The starting design was a helical minibinder of 93 residues, set against a bacterial TfoX domain protein.

Target sequence: MPQKSEFVEYLVEMLQPLGTIRVKSMFGGWGFYADERFFAIVADDGFYVKVDDVSRGEFEAFDLKPFRYEVRDTKATLDYYEPPAAAMDDREMLCEWARKGIAAAERAQAKKKPRKKKK

Starting binder sequence: MEEKKLIKELDELFKAFVKNVQENPNGDPDKKDEIKEEMEKIYNYYKYLVKNNLFTKELQEVFKEFVKAAFFFAFLVDDELGEKFIKKFLHLL

Co-folded model of the target and the binder:
């Protein structure tokens, strides 16, 4: 949809300070990469960043909500949370909350990587 | 009745998939293999329904919803897994 494309373009422009931002079209939404780390999505007209056990407390302290999926009897809550609404119009704040998503993605990648046998 | 049973089986497959993803949000290597197995079960079930002329319009709509959701979940765990999964269903969507 062109309207989703404009929102995504806005986010890409706002997030420029974070580095190389790449977006990927997904059915019903968009995925966001920073330096090839998948850290956020746009779905259901919302922007959600990746959260883990390190960062979850900050999001919950602001009563920020995770992305929820409901189909029929199946409900799922994903570890992707909205930033504060105020951040959506403030580049510095949006980038600060998006960095939390990038950091969570980096931590997840570090856990999956094979061990290094060299120094 | 048959359609209801098939929809119920699809619901069960999707619930199992979602449970595996929610229990393994960081994509542990061993759990990634389990998620891949569940994705293969979903694809094999799709092939079974089509091959046996059981893929009614209502079942197609339910299945499309599950495939889109399963794609998001798989993609969030490992984007390469999600891409491989969705390629199998592009013609449906």
């Amino acid at each position: 949809m062109p309207q989703k494309s404009e929102f995504v373009e806005y986010l890409v422009e706002m997030l420029q300070p974070l580095g190389t931002i790449r977006v990927k079209s997904m059915f019903g939404g968009w995925g966001f990469y920073a330096d090839e780390r998948f850290f956020a999505i746009v779905a259901d007209d919302g922007f959600y960043v990746k959260v883990d056990d390190v960062s979850r407390g900050e999001f919950e302290a602001f009563d920020l909500k995770p992305f929820r999926y409901e189909v029929r009897d199946t409900k799922a809550t994903l570890d992707y949370y909205e930033p504060p609404a105020a951040a959506m119009d403030d580049r510095e704040m949006l980038c600060e909350w998006a960095r939390k998503g990038i950091a969570a993605a980096e931590r997840a990648q570090a856990k999956k990587k094979p061990r290094k046998k060299k120094k | 009745m048959e359609e209801k049973k098939l929809i119920k089986e699809l619901d069960e497959l999707f619930k199992a998939f979602v449970k595996n993803v929610q229990e393994n949000p960081n994509g542990d290597p061993d759990k990634k293999d389990e998620i891949k197995e569940e994705m293969e079960k979903i694809y094999n079930y799709y092939k079974y329904l089509v091959k046996n002329n059981l893929f009614t319009k209502e079942l197609q709509e339910v299945f499309k919803e599950f495939v889109k959701a399963a794609f998001f979940f798989a993609f969030l765990v490992d984007d390469e897994l999600g891409e491989k999964f969705i390629k199998k269903f592009l013609h449906l969507l």

All structures and changes in binding described here were computed, and none was confirmed by measurement.

Binder helix 3 formed the center of the interface, laying F71, F72, F73, F75 and L76 across a largely hydrophobic surface that included target M26, F27, F38, Y69 and L78. Helix 1 ran along target R72, T74, A76 and T77, while helix 4 met target K24, F27 and Y33. Each step made substitutions in the best binder so far, called the template.

## Step 1: Helices 2 and 4

Per the model, K36->R + I86->E probably enhanced recognition of the target. Binder I86 had rested against target F27, whereas the glutamate formed a salt bridge with target K24, taking over from binder E83. Binder L76 also gained a backbone hydrogen bond to target Y80. Position 36 had no lasting contact in either form, so E86 was the likelier contributor, although it was not tested alone. Both substitutions entered the template.

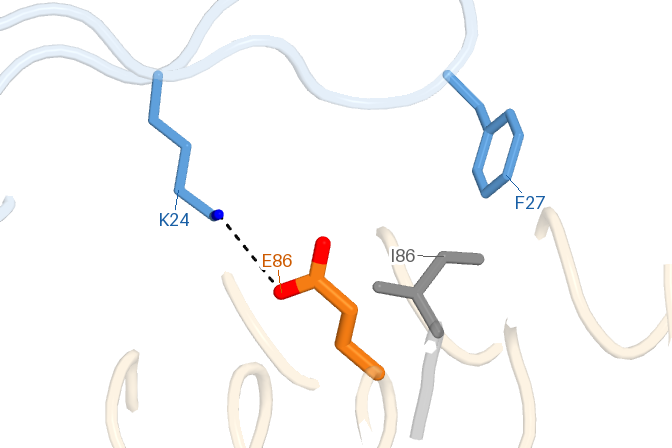
I86->E beside target K24 and F27, with the old side chain gray, the new one orange and target residues blue. Here and below, any dashes link polar atoms that lie close in one sampled model; a bond that most other predictions lack is treated as absent in the text.

## Step 2: Two glutamates in helix 4

With E80->L + E86->D introduced, binding was predicted to weaken greatly, and the template was kept. Binder E80 had only grazed target K112, while E86 had paired with target K24. The variant could not be placed reliably, so its contacts offered no explanation. A shorter aspartate might have reached the lysine poorly, and leucine removed a charge near basic target residues.

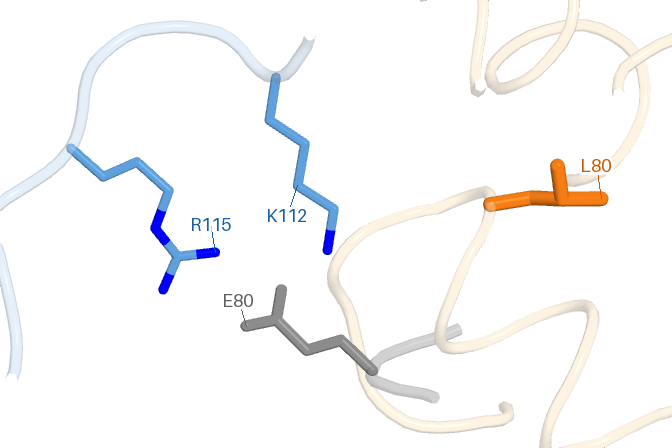
E80->L laid onto the earlier design's pose, near target K112 and R115.

## Step 3: Two rings in helix 3

The F72->S + F75->E variant was expected to bind far less tightly than the template and was dropped. Binder F72 had lain against target M26, I41 and F67, and F75 against target K24, M26 and F38. No dependable arrangement emerged for the variant. A small hydroxyl and a carboxylate were presumably poor replacements for rings covering so much nonpolar surface.

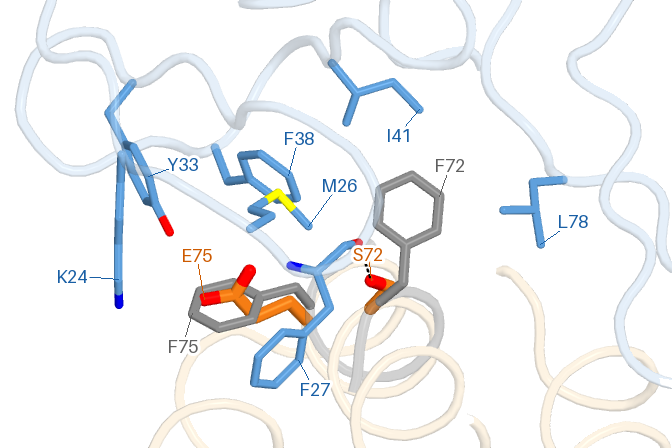
F72->S + F75->E among target K24, M26, F27, Y33, F38, I41 and L78.

## Step 4: Positions 22 and 62

In the calculations, Q22->R + V62->I appeared to compromise binding, and the pair was set aside. Binder R22 still touched target A76 but lacked the glutamine's hydrogen bond to the backbone of target T77. Isoleucine met target R72 as valine had. The backbone hydrogen bond from binder L76 to target Y80 also disappeared, and these losses may have outweighed new polar contacts elsewhere.

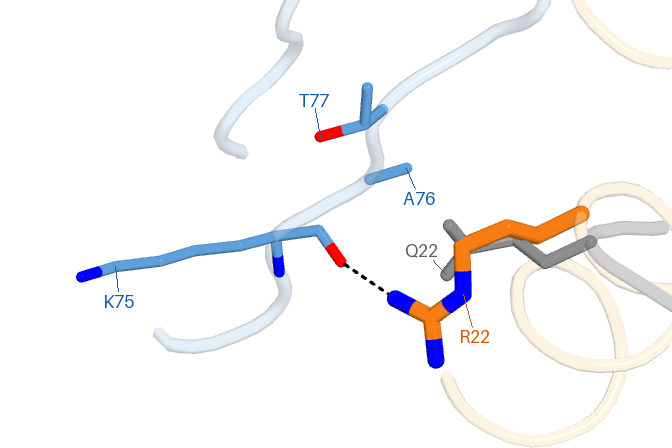
Q22->R beside target K75, A76 and T77.

## Step 5: From helix 3 to the chain's end

A69->L + D78->Q + L90->F + L93->V yielded a binder predicted to grip far less firmly than the template, which stayed unchanged. Binder L69 reached target V71 as well as Y69, but Q78 gave up a salt bridge with target K112. Binder F90 scarcely met target F27, though V93 kept that contact. Crowding at 69, the lost charge and poorer cover of the target ring were all plausible causes.

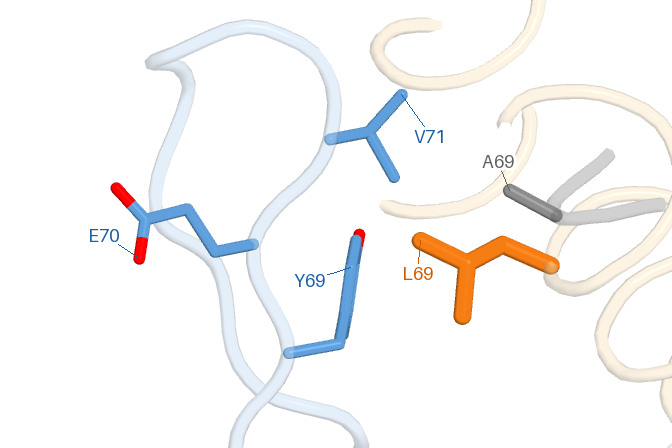
A69->L facing target Y69, E70 and V71.

## Step 6: Positions 76 and 80

According to the model, L76->V + E80->R probably left recognition intact. Valine retained target L78 and Y80 but lost the leucine's contacts with target F38 and I41, along with its backbone hydrogen bond. Binder R80 found no regular partner. Position 76 thus seemed to tolerate a smaller aliphatic group, perhaps helped by a new contact between binder F72 and target L78. The template was retained.

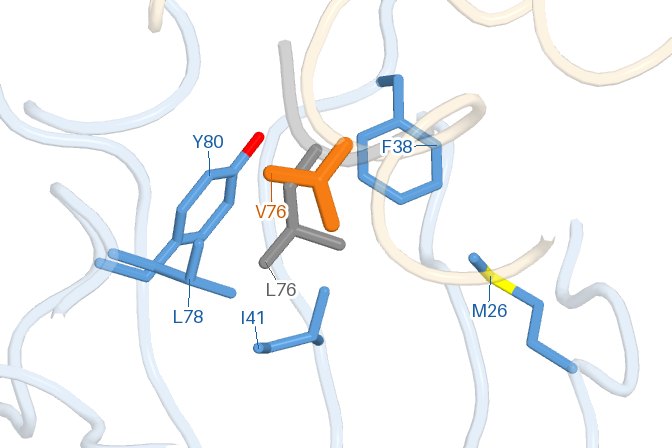
L76->V among target M26, F38, I41, L78 and Y80.

## Step 7: Neighboring turns of helix 3

Once E65->D + A69->V was introduced, computed binding fell sharply, and neither substitution was kept. Binder E65 had lain along target V71 and R72, which the shorter aspartate hardly reached. Valine added target V71 to the alanine's contact with target Y69, yet binder F14, F71 and F72 each lost a contact. A branched side chain in this close space may have pushed the surfaces apart.

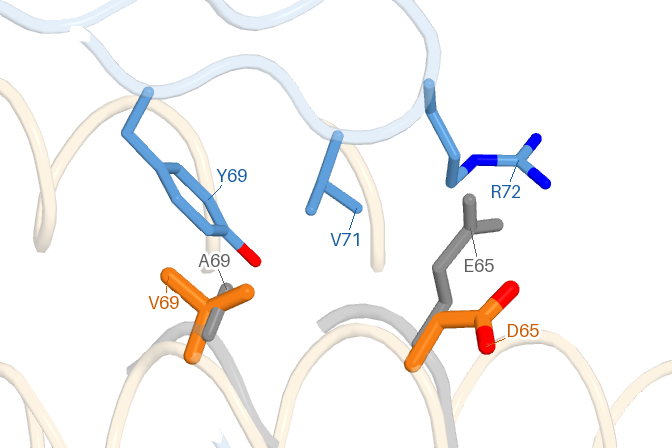
E65->D + A69->V beside target Y69, V71 and R72.

## Step 8: Position 75 and the C-terminal region

The F75->G + E83->D + E86->Q + L93->I variant was predicted to bind much less tightly and was discarded. Glycine left little of the ring's packing against target K24, M26 and F38. The salt bridge with target K24 passed from binder position 86 to D83, and I93 still met target F27. Since an ion pair survived, the missing ring and glycine's weak preference for helices were the more likely causes.

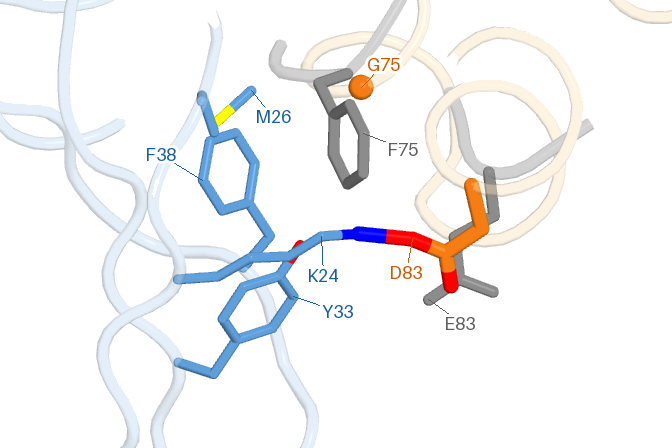
F75->G + E83->D near target K24, M26, Y33 and F38.

## Step 9: The face of helix 1

As modelled, F14->E + V18->I appeared to weaken binding, so the template stood. Binder F14 had covered target V71 and T74, and V18 had also touched that threonine. Both replacements turned to target Y69, with E14 hydrogen bonding to it and pairing with target R72. These polar gains apparently failed to repay the lost packing, which included that of binder E65 on target V71 and R72.

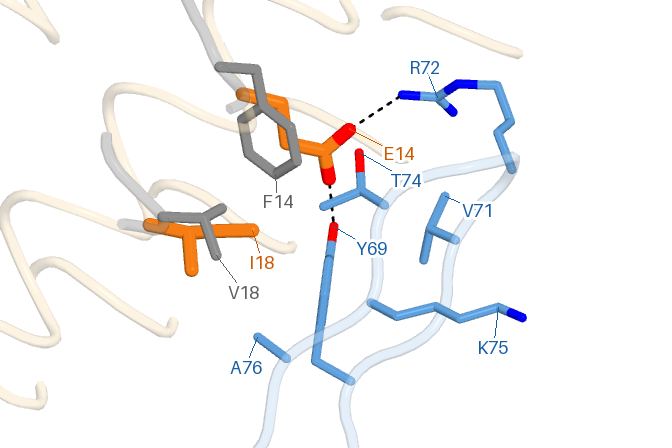
F14->E + V18->I along target Y69, V71, R72 and T74.

## Step 10: Helices 3 and 4

A69->L + F73->L + E80->D + L90->F gave a binder expected to hold the target less firmly, and it was not adopted. Binder L69 spread from target Y69 onto V71 and A76, while L73 kept only target L78. Binder F90 lost target F27, D80 had no stable partner, and the whole binder shifted. The smaller residue at 73 may have partly made room for leucine at 69, at the cost of the original seating.

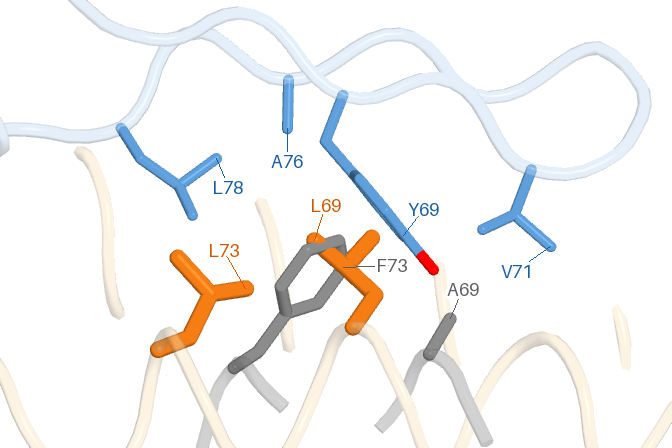
A69->L + F73->L against target Y69, V71, A76 and L78.

## Step 11: Helices 1, 3 and 4

Per the model, V21->W + F71->W + E80->D + E86->H probably impaired recognition severely, leaving the template in place. Binder F71 had contacted target M26 and F27, E86 had paired with target K24, and V21 and E80 had been marginal. With no trustworthy placement of the variant, the cause remained open. Bulky tryptophans and loss of the acid at 86 were both candidates.

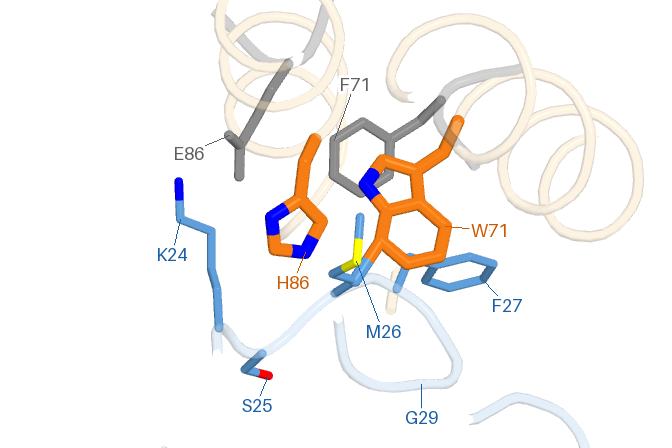
F71->W + E86->H near target K24, S25, M26, F27 and G29.

## Step 12: The N terminus and helix 3

With M1->S + V62->A + F66->V + F73->I in the binder, predicted binding improved. Position 1 stayed clear of the interface, while A62 and V66 largely withdrew from target R72. Binder I73 kept target Y69 but released target A76 and L78. Meanwhile binder V18 reached target A76, and F72 exchanged target I41 for G28 and Y69. Smaller side chains may have let their neighbors settle more favorably, although no substitution could be credited alone. This variant became the template.

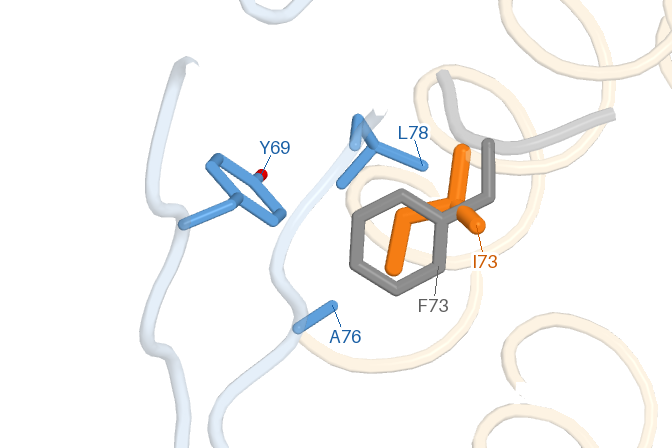
F73->I beside target Y69, A76 and L78.

## Step 13: Positions 14 and 71

The F14->Y + F71->I variant was expected to bind more tightly than the template, and it was carried forward. Tyrosine preserved the ring's contacts with target V71 and T74, while isoleucine kept target F27 and let go of M26. Binder P25 regained a contact with target D79, but F75 lost target Y33 and F38. These changes did not clearly explain the gain.

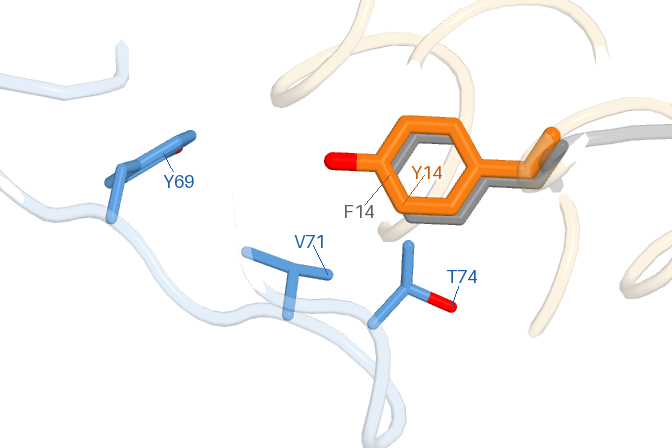
F14->Y beside target Y69, V71 and T74.

## Step 14: Helix 2 and a loop

In the calculations, D33->N + N53->G appeared neutral for binding. Neither binder position engaged the target consistently before or after, and the other contacts were unchanged, as might be expected for sites away from the interface. The template remained as it was.

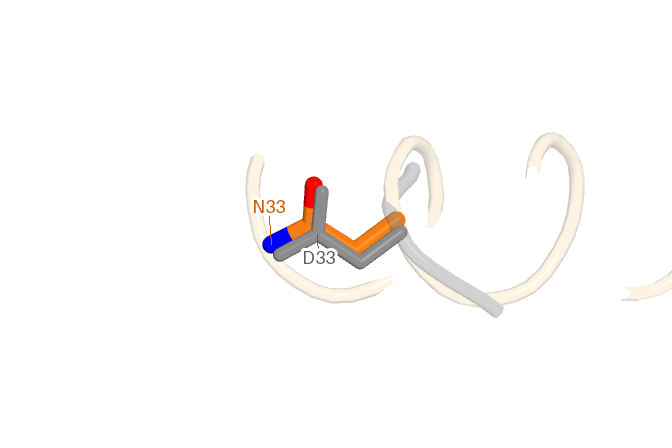
D33->N, with no target residue near enough to be drawn.

## Step 15: Positions 14 and 22

Y14->N + Q22->G produced a binder with a weaker predicted grip, and it was passed over. Asparagine only brushed target V71 and T74, which the tyrosine had covered. Glycine lost both the contact with target A76 and the hydrogen bond to the backbone of target T77. Together with steps 4 and 9, this suggested that helix 1 benefited from a ring at 14 and glutamine at 22.

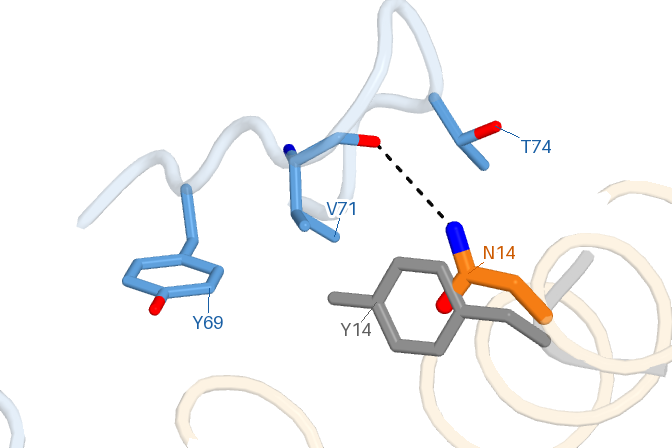
Y14->N beside target Y69, V71 and T74.

## Step 16: Helices 2 and 3

By the model's estimate, K32->S + A69->G + F75->P + L76->P probably damaged recognition badly, and the template was kept. Serine removed a like charge near target K112, but glycine nearly lost target Y69 and V71. Both prolines still touched the target, although position 75 lost target K24 and position 76 lost target I41 and F67. Proline cannot donate a helical hydrogen bond, so the adjacent pair may also have distorted helix 3.

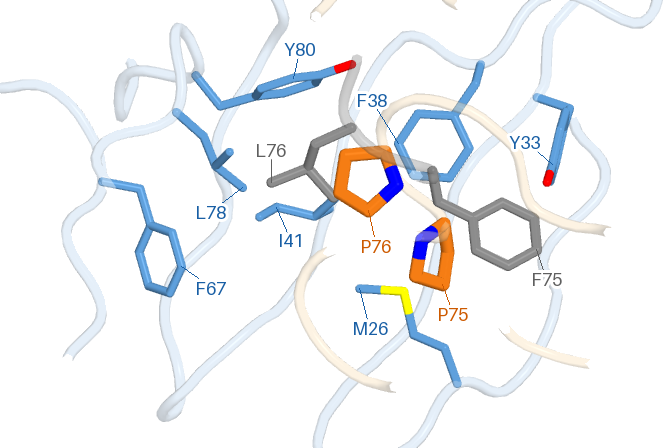
F75->P + L76->P among target M26, Y33, F38, I41, F67, L78 and Y80.

## Step 17: Positions 31 and 75

When K31->E + F75->Y was introduced, computed binding stayed about the same, and neither substitution was adopted. Binder position 31 had no persistent contact with either charge. Tyrosine lay against target K24 and M26 just as phenylalanine had, suggesting that the site accepted a hydroxyl as long as the ring remained.

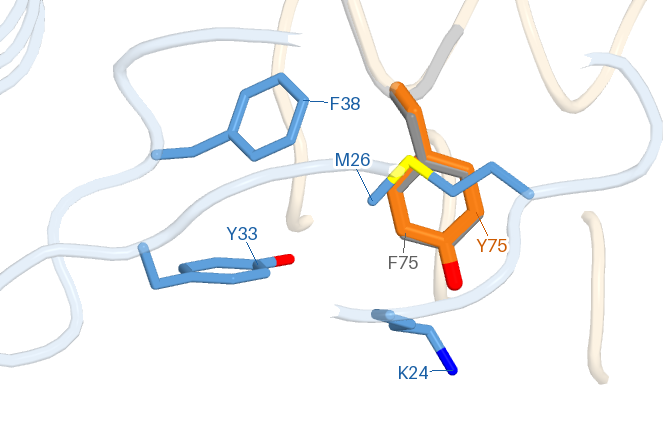
F75->Y near target K24, M26, Y33 and F38.

## Step 18: Helices 1, 2 and 3

The D11->S + K15->A + D30->E + F72->Q variant was predicted to bind far less tightly and was rejected. Binder F72 had fitted against target M26, G28, F67 and Y69, whereas glutamine offered only a hydrogen bond to that tyrosine. Binder S11 reduced a salt bridge with target R72 to a hydrogen bond, A15 hardly reached target T74, and position 30 stayed uninvolved. As in step 3, losing the ring at 72 was a likely cause, but its effect was not isolated.

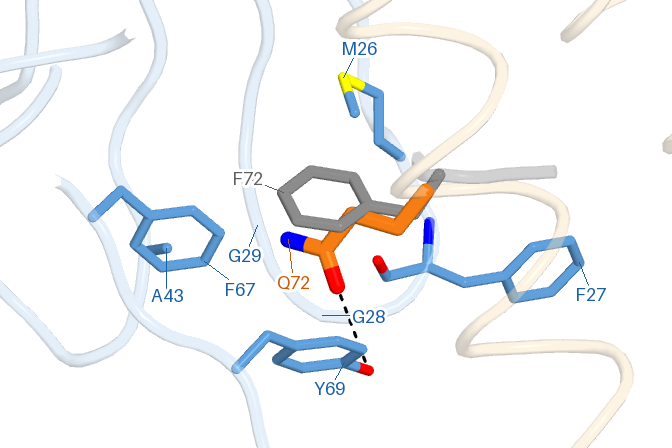
F72->Q among target M26, F27, G28, G29, A43, F67 and Y69.

## The resulting design

The best design was the template from step 13, predicted to be far better than the start. It carried M1->S + F14->Y + K36->R + V62->A + F66->V + F71->I + F73->I + I86->E.

Final binder sequence: SEEKKLIKELDELYKAFVKNVQENPNGDPDKKDEIREEMEKIYNYYKYLVKNNLFTKELQEAFKEVVKAAIFIAFLVDDELGEKFEKKFLHLL

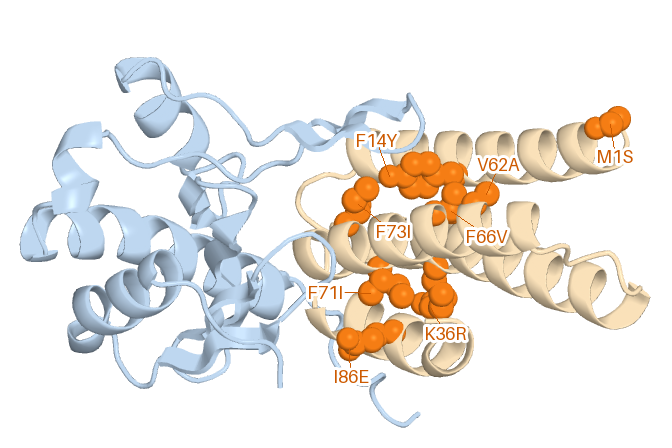
The whole final complex, with the target pale blue, the binder pale orange and side chains that differ from the start as orange spheres.

## What the target favored

The predictions favored a hydrophobic center on binder helix 3: phenylalanine at 72 against target M26, F67 and Y69, phenylalanine or tyrosine at 75 over target K24 and M26, and leucine or valine at 76 beside target L78 and Y80. Around this center, modest size was preferred, with alanine at binder positions 62 and 69, valine at 66, and isoleucine at 71 and 73.

On the flanks, the favored binder had an aromatic ring at 14 over target V71 and T74, glutamine at 22 for the backbone of target T77, acids at 11 and 65 for target R72, and glutamate at 86 for target K24.

Because substitutions came in groups, each preference remained an inference. On that evidence, the predictions argued against removing the rings at binder positions 14, 72 or 75, changing the size of 69, placing phenylalanine at 90, or putting glycine or proline into the binding face of helix 3.